Biochemist: The target is a CENP-V/GFA domain-containing protein from Alphaproteobacteria.

Target sequence: MAGENEVSAVELPITGSCHCGAVTYQLKVRPRFAVECNCSICRSLGTVWGHGEVGDIAVTAKPGATTSYVWGDRQLAFHTCKTCGSTTHWEAVAGDAKGRMAVNLRLARPGTIEAIGHRHFDGADTWSFLD

Starting minibinder: NRSREEIRREAEQLRREIEEAPRRLRAKLERLREELRRNGRDPEDAEREIEGKIWTPLIMSIEYESLLSQLQ

Structure prediction before any mutation:
């Protein structure tokens, strides 16, 4: 049925996986845009974020499959697969960010970021969107 | 159910906060750099610590654009 697919460029849930498959996610909502931030941690990880709330995102992994990295004001934990090194998501662990998560859309099907709309956030300097 | 007036008011509040957030973060950065210097530490460490707070203006911008879409 061509009409439904032509109206929606992105099917939900958006699924992604680390390279080896040990850590997968489902994002149950369409983010308004995909966010590439240039701050030191985000550019080090090479991620493009699809933001949501805890109830919008399901992560599947065995206990201990990821290492988490917490720095700065220690509100966010960034999860990276211990086996293949892919960063799959971050989740809030403290403070005003509680209840928030994001998935790395670079790990979704090719074309997902473009279909959602790719925007660049200047986390390194102006703390605002460049586009 | 929020009224359109309530949505407009909330969006305007967020717009002001988004416009002021870089100034507030820069002020905090300068205070932290000063503190680190007084303690014999590298002031560039302040920049790494502040970067953990950039999620706030990012999320406010996402919420602002969501509110604007509700007025369309």
């Amino acid at each position: 049925m061509a009409g439904e697919n032509e109206v929606s460029a992105v099917e939900l849930p958006i699924t992604g996986s680390c390279h080896c498959g040990a850590v997968t996610y489902q994002l149950k909502v369409r983010p308004r845009f995909a966010v590439e931030c240039n701050c030191s941690i985000c550019r080090s990880l090479g991620t493009v974020w699809g933001h949501g709330e805890v109830g919008d995102i399901a992560v599947t992994a065995k206990p201990g499959a990821t290492t988490s990295y917490v720095w700065g004001d220690r509100q966010l934990a960034f999860h990276t697969c211990k086996t293949c090194g892919s960063t799959t998501h971050w989740e809030a662990v403290a403070g005003d960010a509680k209840g928030r998560m994001a998935v790395n859309l670079r790990l979704a099907r090719p074309g997902t970021i473009e279909a959602i709309g790719h925007r660049h956030f200047d986390g390194a300097d102006t703390w605002s969107f460049l586009d | 159910n929020r009224s359109r007036e309530e949505i407009r008011r909330e969006a305007e509040q967020l717009r002001r906060e988004i416009e002021e957030a870089p100034r507030r973060l820069r002020a905090k950065l300068e205070r932290l750099r000063e503190e680190l210097r007084r303690n014999g530490r590298d002031p560039e460490d302040a920049e790494r610590e502040i970067e953990g707070k950039i999620w706030t203006p990012l999320i406010m911008s996402i919420e602002y654009e969501s509110l604007l879409s509700q007025l369309q």

Structural biologist: All structures and outcomes here are computed rather than measured, with each effect judged by comparing predicted interfaces.

Biochemist: What does R26->I/K53->R do to the starting binder, our first reference?

Structural biologist: The modelled interface deteriorates. In the reference, R26 in helix 1 hydrogen-bonds to the backbone of target D125 and rests against target W127, while K53 in helix 3 forms a salt bridge with target D73. Isoleucine's side chain cannot make that hydrogen bond, but the variant cannot be placed reliably, so the cause is uncertain.

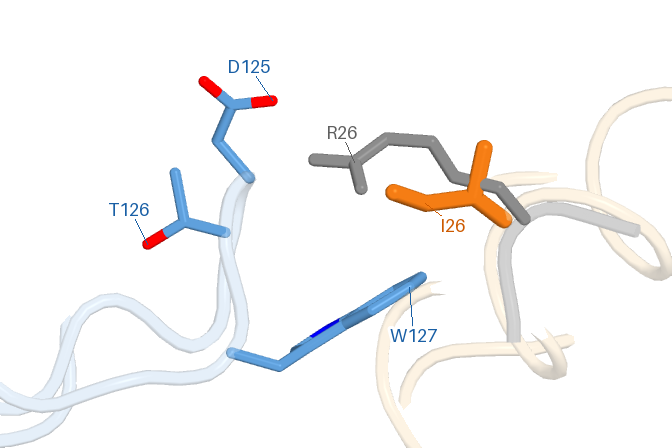
Binder R26->I beside target D125, T126 and W127, with the old side chain gray, the new one orange and target residues blue. These views use one predicted model apiece and draw its polar contacts as dashes; the description keeps to bonds found in a majority of the models.

Biochemist: And E49->Q, in helix 2?

Structural biologist: It is predicted to be neutral. Glutamate only brushes target W71 and G72, and glutamine is similarly peripheral to target G72 and D73. The charge seems to matter little in this arrangement, and the reference stays.

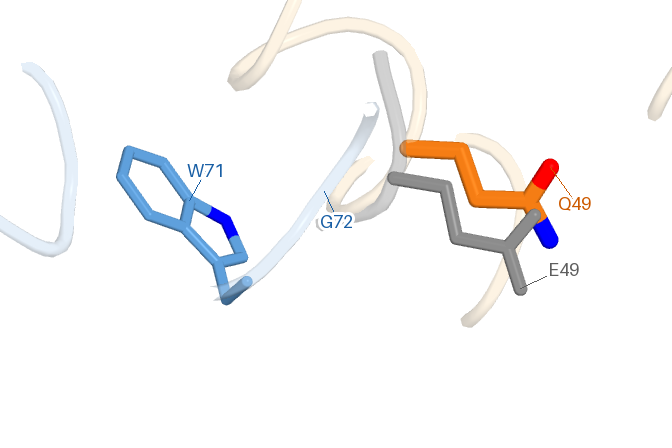
Binder E49->Q near target W71 and G72.

Biochemist: How does R26->W/E65->Y fare?

Structural biologist: The pair is predicted to be deleterious. It replaces the arginine that bonds to target D125 and a helix 3 glutamate lying against target F33. No dependable bound structure emerges, so I cannot say what either new ring does.

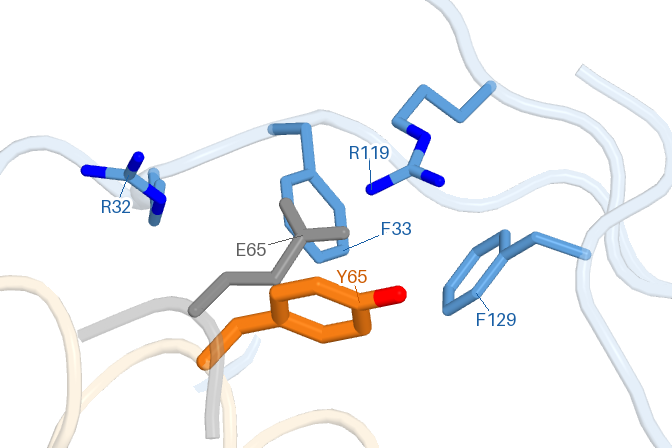
Binder E65->Y with target R32, F33, R119 and F129.

Biochemist: What about R48->N, in helix 2?

Structural biologist: The modelled interface holds steady. Arginine leans on target W71, whereas the shorter asparagine just grazes it and neighboring G72. Binder P57 also loses contact with target F121, at no evident cost. The starting design remains the reference.

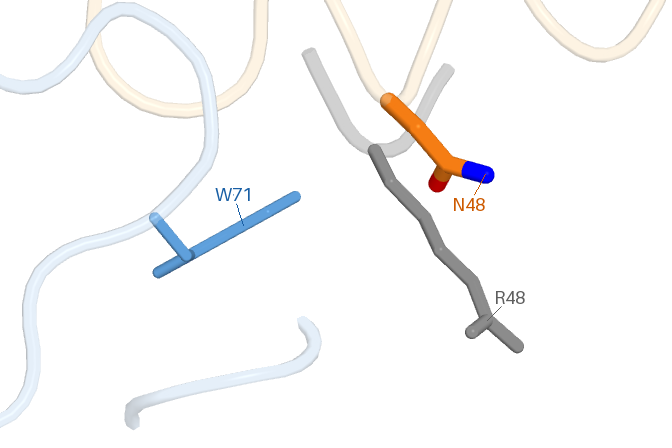
Binder R48->N beside target W71.

Biochemist: What happens with P22->K, in helix 1?

Structural biologist: The modelled interface improves greatly. Proline hardly reaches target T126 and W127. Lysine lies against W127 and hydrogen-bonds to its backbone and to target S128. A long hydrocarbon stem with a donor at its tip suits an aromatic ring flanked by polar groups, and removing proline may also steady the helix.

Elsewhere, binder L29, R48 and E49 gain interactions with target W127, W71 and G72, respectively, though some helix 3 contacts go. This becomes the reference.

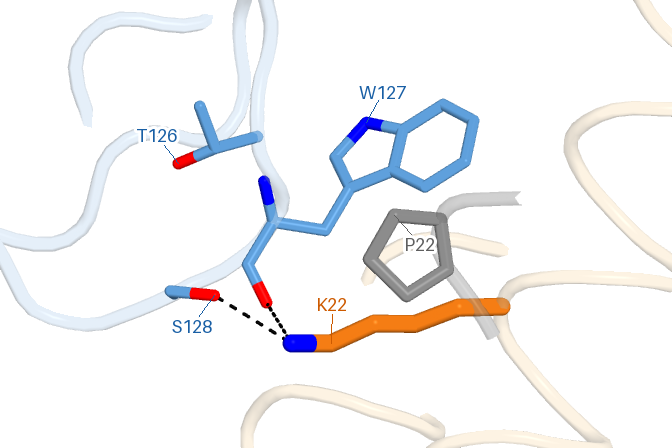
Binder P22->K with target T126, W127 and S128.

Biochemist: With K22 in place, what does R48->A/E65->D do?

Structural biologist: It is predicted to be deleterious. Alanine touches target W71 but lacks the backbone hydrogen bond that R48 makes there. Aspartate keeps E65's contact with target F33 and salt bridge to target R119, adding a bridge to target R32. Binder E49 leaves target G72. The losses around helix 2 might outweigh the added bridge, but neither substitution is isolated.

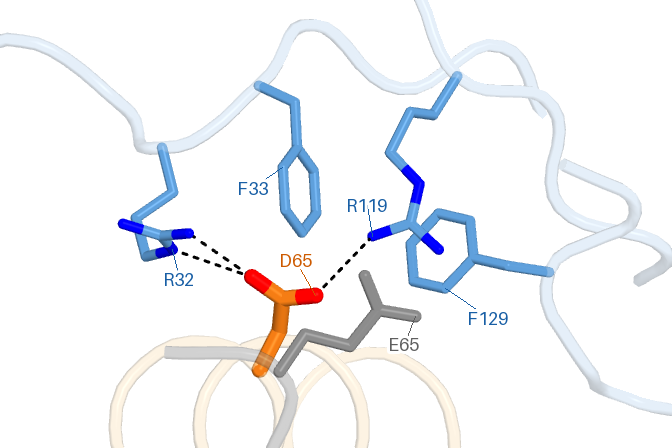
Binder E65->D among target R32, F33, R119 and F129.

Biochemist: And R26->Y alone?

Structural biologist: The modelled interface deteriorates. Tyrosine still lies against target W127, but the hydrogen bond to the backbone of target D125 is gone. That suggests covering the tryptophan is only part of arginine's job, and its polar tip matters too.

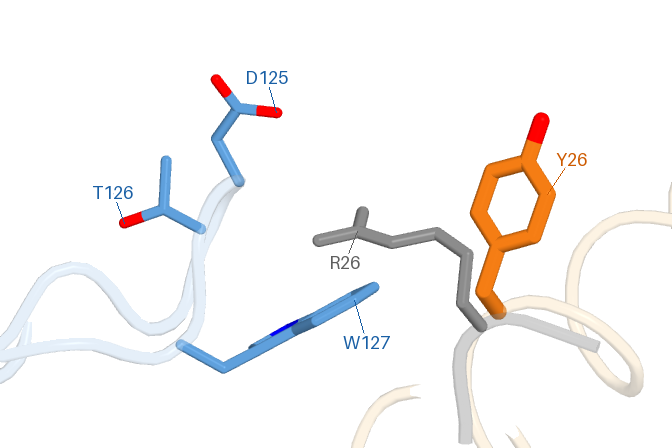
Binder R26->Y near target D125, T126 and W127.

Biochemist: What comes of E47->Y, in helix 2?

Structural biologist: The prediction is neutral, so E47 stays. Glutamate has no consistent partner here, while tyrosine hydrogen-bonds to the backbone of target G123 and touches target A124. However, binder L58 loses its packing against target V35 and F129, which may cancel the gain.

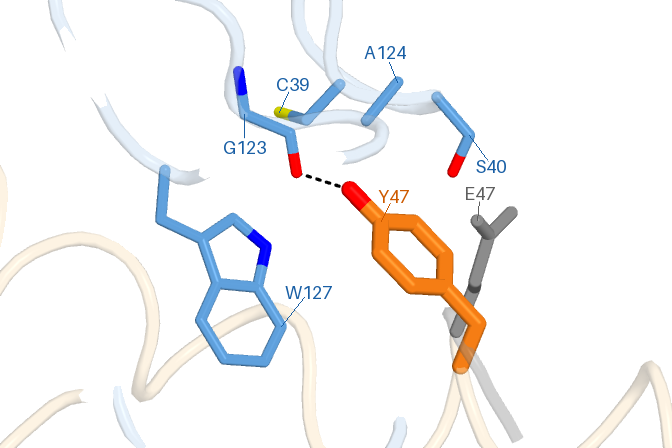
Binder E47->Y with target C39, S40, G123, A124 and W127.

Biochemist: How about R48->I/G52->I?

Structural biologist: This round is predicted to be strongly deleterious. Position 48 keeps its backbone bond to target W71. G52, in helix 3, skims target D73, Q75 and L76, and its replacement presses against target W71 and Q75. Meanwhile, binder R26 and E49 lose their hydrogen bonds to target D125 and D73. A branched side chain may crowd a spot where glycine allows close approach, though I48 could contribute.

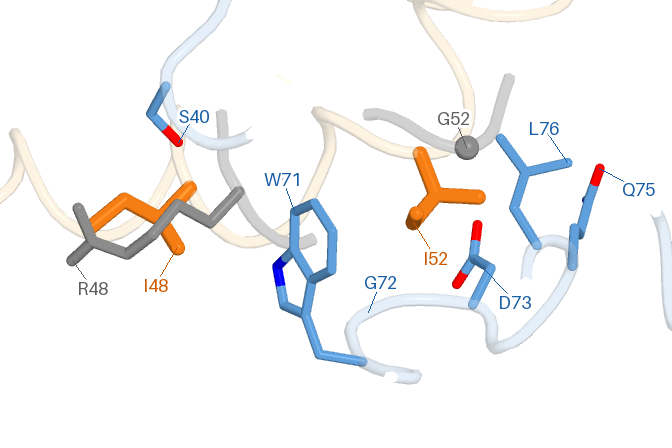
Binder R48->I/G52->I with target W71, G72, D73, Q75 and L76.

Biochemist: What does E49->L do?

Structural biologist: The modelled interface deteriorates. In this reference, E49 sits against target G72 and shares a backbone-to-backbone hydrogen bond with target D73. Leucine makes no lasting contact, and binder K53 loses its salt bridge to D73. A hydrophobic side chain seems to position the backbone poorly along this polar loop. The earlier, neutral glutamine is still polar, though it belongs to a different reference.

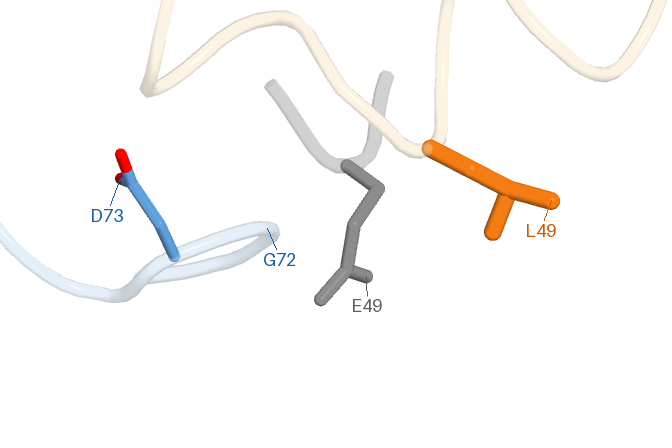
Binder E49->L beside target G72 and D73.

Biochemist: And R48->M/P57->S?

Structural biologist: Here the modelled interface deteriorates sharply. Methionine preserves the backbone bond to target W71 and also lies against it. In helix 3, P57 rests on target W127, whereas serine scarcely reaches that ring or target F121. Binder E51, K53 and W55 lose packing too. Less nonpolar cover for W127 is a plausible cause, but the two substitutions cannot be separated.

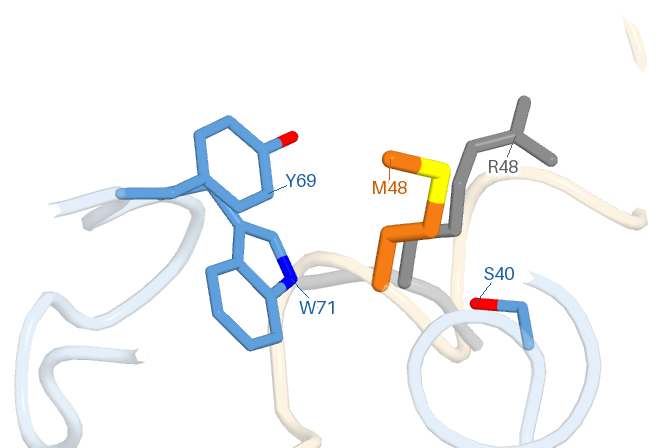
Binder R48->M near target S40, Y69 and W71.

Biochemist: What is the effect of E51->L/P57->M?

Structural biologist: It is predicted to be neutral and is not kept. E51, in the loop before helix 3, touches target C39 and hydrogen-bonds to the side chain and backbone of target S40. Leucine meets target I41 instead, while binder E47 takes over the C39 and S40 interactions, perhaps compensating. Methionine maintains proline's contact with target W127.

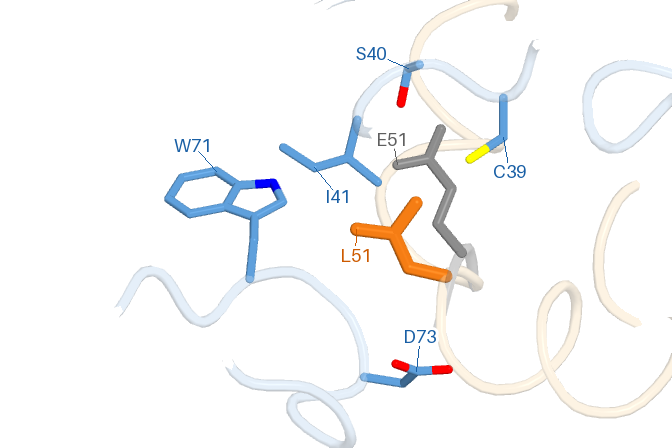
Binder E51->L with target C39, S40, I41, W71 and D73.

Biochemist: How does R26->F compare with the reference?

Structural biologist: It is predicted to be deleterious. Like tyrosine, phenylalanine covers target W127 without bonding to the backbone of target D125. Binder E49 and K53 also lose interactions with target D73. Both single substitutions point toward a need for arginine's flexible reach and hydrogen bonding.

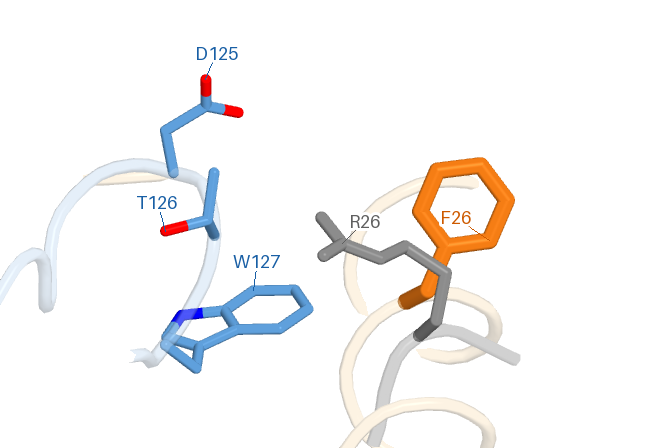
Binder R26->F beside target D125, T126 and W127.

Biochemist: What about E51->P/W55->Q?

Structural biologist: The modelled interface improves, making this the reference. Proline gives up the bonds to target S40 and only lightly meets target I41, W71, D73 and L76, while binder E47 again engages target C39 and S40. In helix 3, tryptophan's contacts with target D96, A97 and R100 give way to glutamine's with target L76 and W90. Binder R26 adds a salt bridge to target D125.

Proline may restrain the loop, and the smaller glutamine may let the helix settle differently, but the credit belongs to the pair.

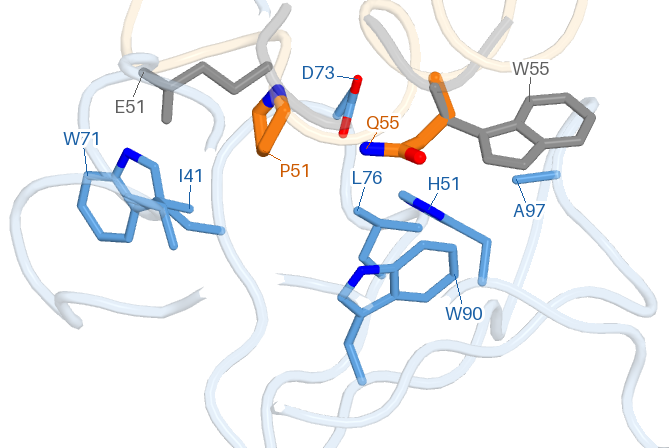
Binder E51->P/W55->Q with target I41, W71, D73, L76, W90 and A97.

Biochemist: From there, what does I50->H/Q55->W do?

Structural biologist: It is predicted to be strongly deleterious. Loop residue 50 stays marginal, near target D73 and W127 as isoleucine and target G72 as histidine. The restored tryptophan touches target L76 but misses W90. Binder R26 loses both its hydrogen bond and salt bridge to target D125, and binder E47 leaves target C39. This fits a preference for glutamine, although histidine could equally disturb the loop.

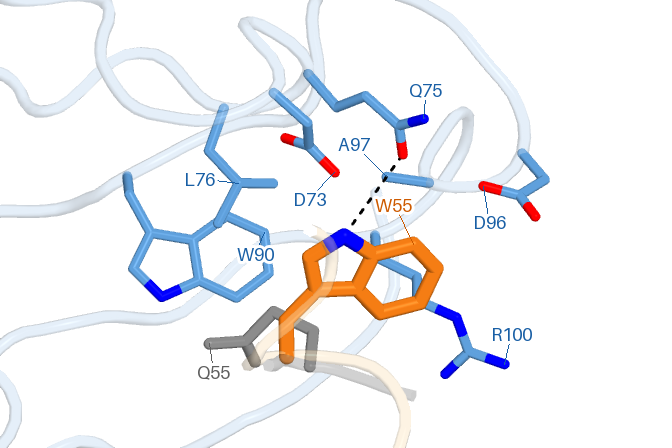
Binder Q55->W among target Q75, L76, W90, D96, A97 and R100.

Biochemist: And L58->P, in helix 3?

Structural biologist: The modelled interface deteriorates. Leucine fills a largely hydrophobic patch formed by target V35, H51, F121 and F129, of which proline reaches only F121. Proline also lacks the amide hydrogen that supports a helix, and some distortion might explain why binder R26 loses its hold on target D125.

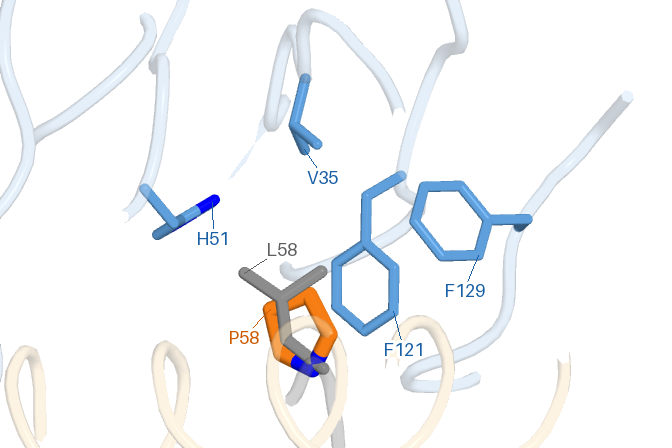
Binder L58->P with target V35, H51, F121 and F129.

Biochemist: How does E47->N/K53->T turn out?

Structural biologist: The modelled interface is about as good, and the reference stays. Asparagine keeps glutamate's bond to the backbone of target S40, loses the one to its side chain, and adds one to the backbone of target G123. Threonine retains lysine's backbone bond to target D73 and swaps the salt bridge for a hydrogen bond. Uncharged polar groups appear able to serve here.

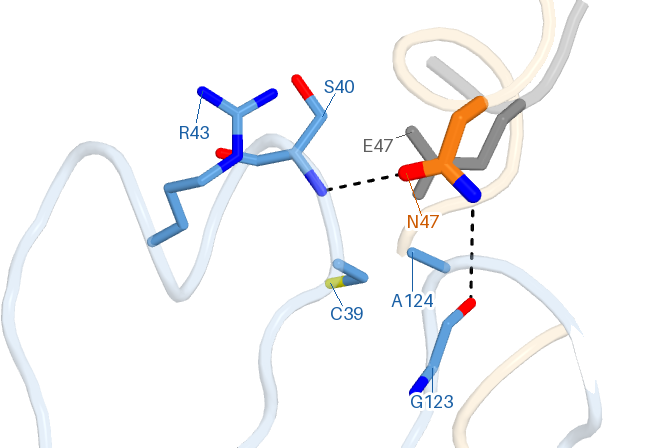
Binder E47->N near target C39, S40, R43, G123 and A124.

Biochemist: What happens with L29->R/E49->Q?

Structural biologist: The combination is predicted to be deleterious. In helix 1, arginine keeps leucine's contact with target W127 and gains a hydrogen bond and salt bridge to target D125, but binder R26 loses those same interactions. The arginines may be competing for one partner. Glutamine retains the backbone bond with target D73, yet lacks E49's hydrogen bond to target W71 and contact with G72, so its earlier neutrality may not carry over.

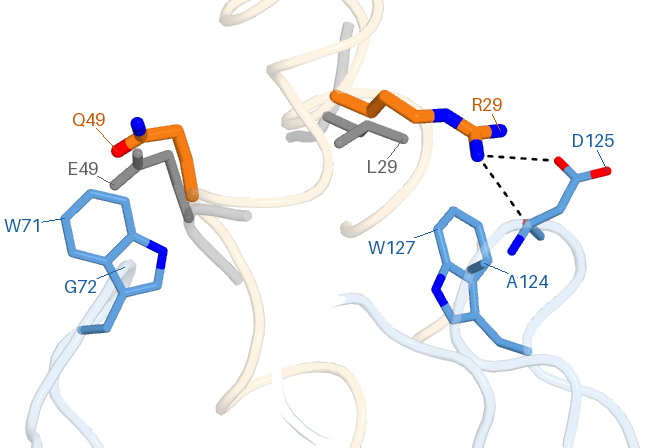
Binder L29->R/E49->Q with target W71, G72, A124, D125 and W127.

Biochemist: And P51->H/P57->L?

Structural biologist: That is predicted to be neutral and is not carried forward. The binder's new histidine nestles against target I41, W71 and F78, where proline makes at most glancing contact, and leucine keeps position 57 against target W127. Binder R26 loses its salt bridge to target D125, possibly offsetting the added packing.

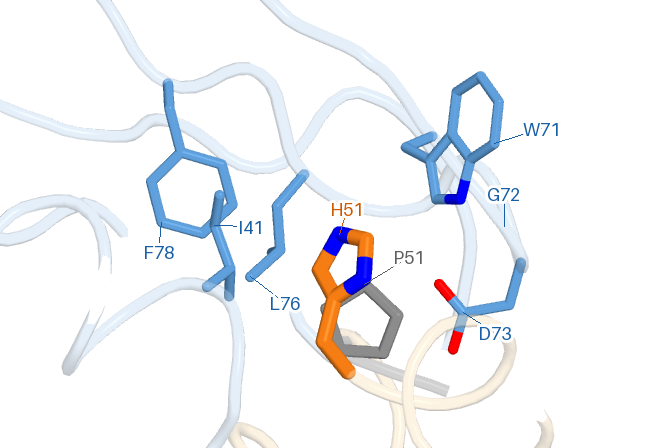
Binder P51->H among target I41, W71, G72, D73, L76 and F78.

Biochemist: Which design comes out best overall?

Structural biologist: The one carrying P22->K/E51->P/W55->Q. Its interface is confidently predicted and greatly improved over the start.

Final sequence: NRSREEIRREAEQLRREIEEAKRRLRAKLERLREELRRNGRDPEDAEREIPGKIQTPLIMSIEYESLLSQLQ

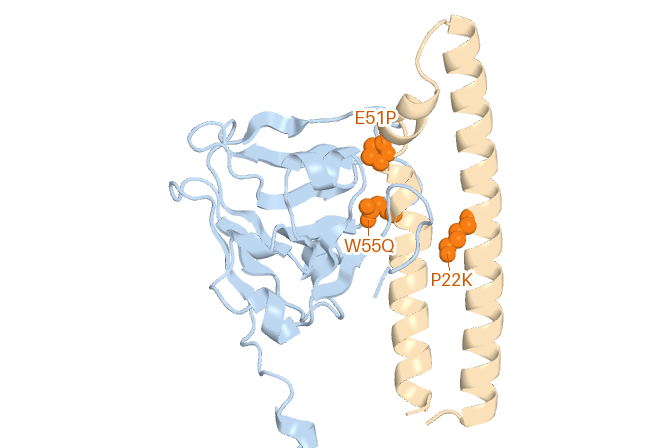
The final complex, with the target pale blue, the binder pale orange and the side chains from P22->K/E51->P/W55->Q as orange spheres.

Biochemist: So what does this target want from a binder?

Structural biologist: The predictions favor surrounding target W127 with nonpolar surface while hydrogen-bonding to its loop. Binder K22 and R26 do both, with L25, L29, I54 and P57 adding cover. Methionine and leucine are tolerated at 57 in paired substitutions. Nearby, binder L58 supplies the hydrophobic bulk for target V35, H51, F121 and F129.

Polar side chains are favored at binder 47 for target S40, at 49 for the target's W71 to D73 stretch, and at 53 for target D73. Charge appears optional at 47 and 53. Binder E65 pairs with target R119, and P51 with Q55 is preferred to glutamate with tryptophan.

The predictions argue against aromatic rings at binder 26, leucine at 49 and proline at 58. Less certainly, because they come in pairs, they disfavor bulk at 52, serine at 57, histidine at 50 with tryptophan at 55, and a second arginine competing for target D125.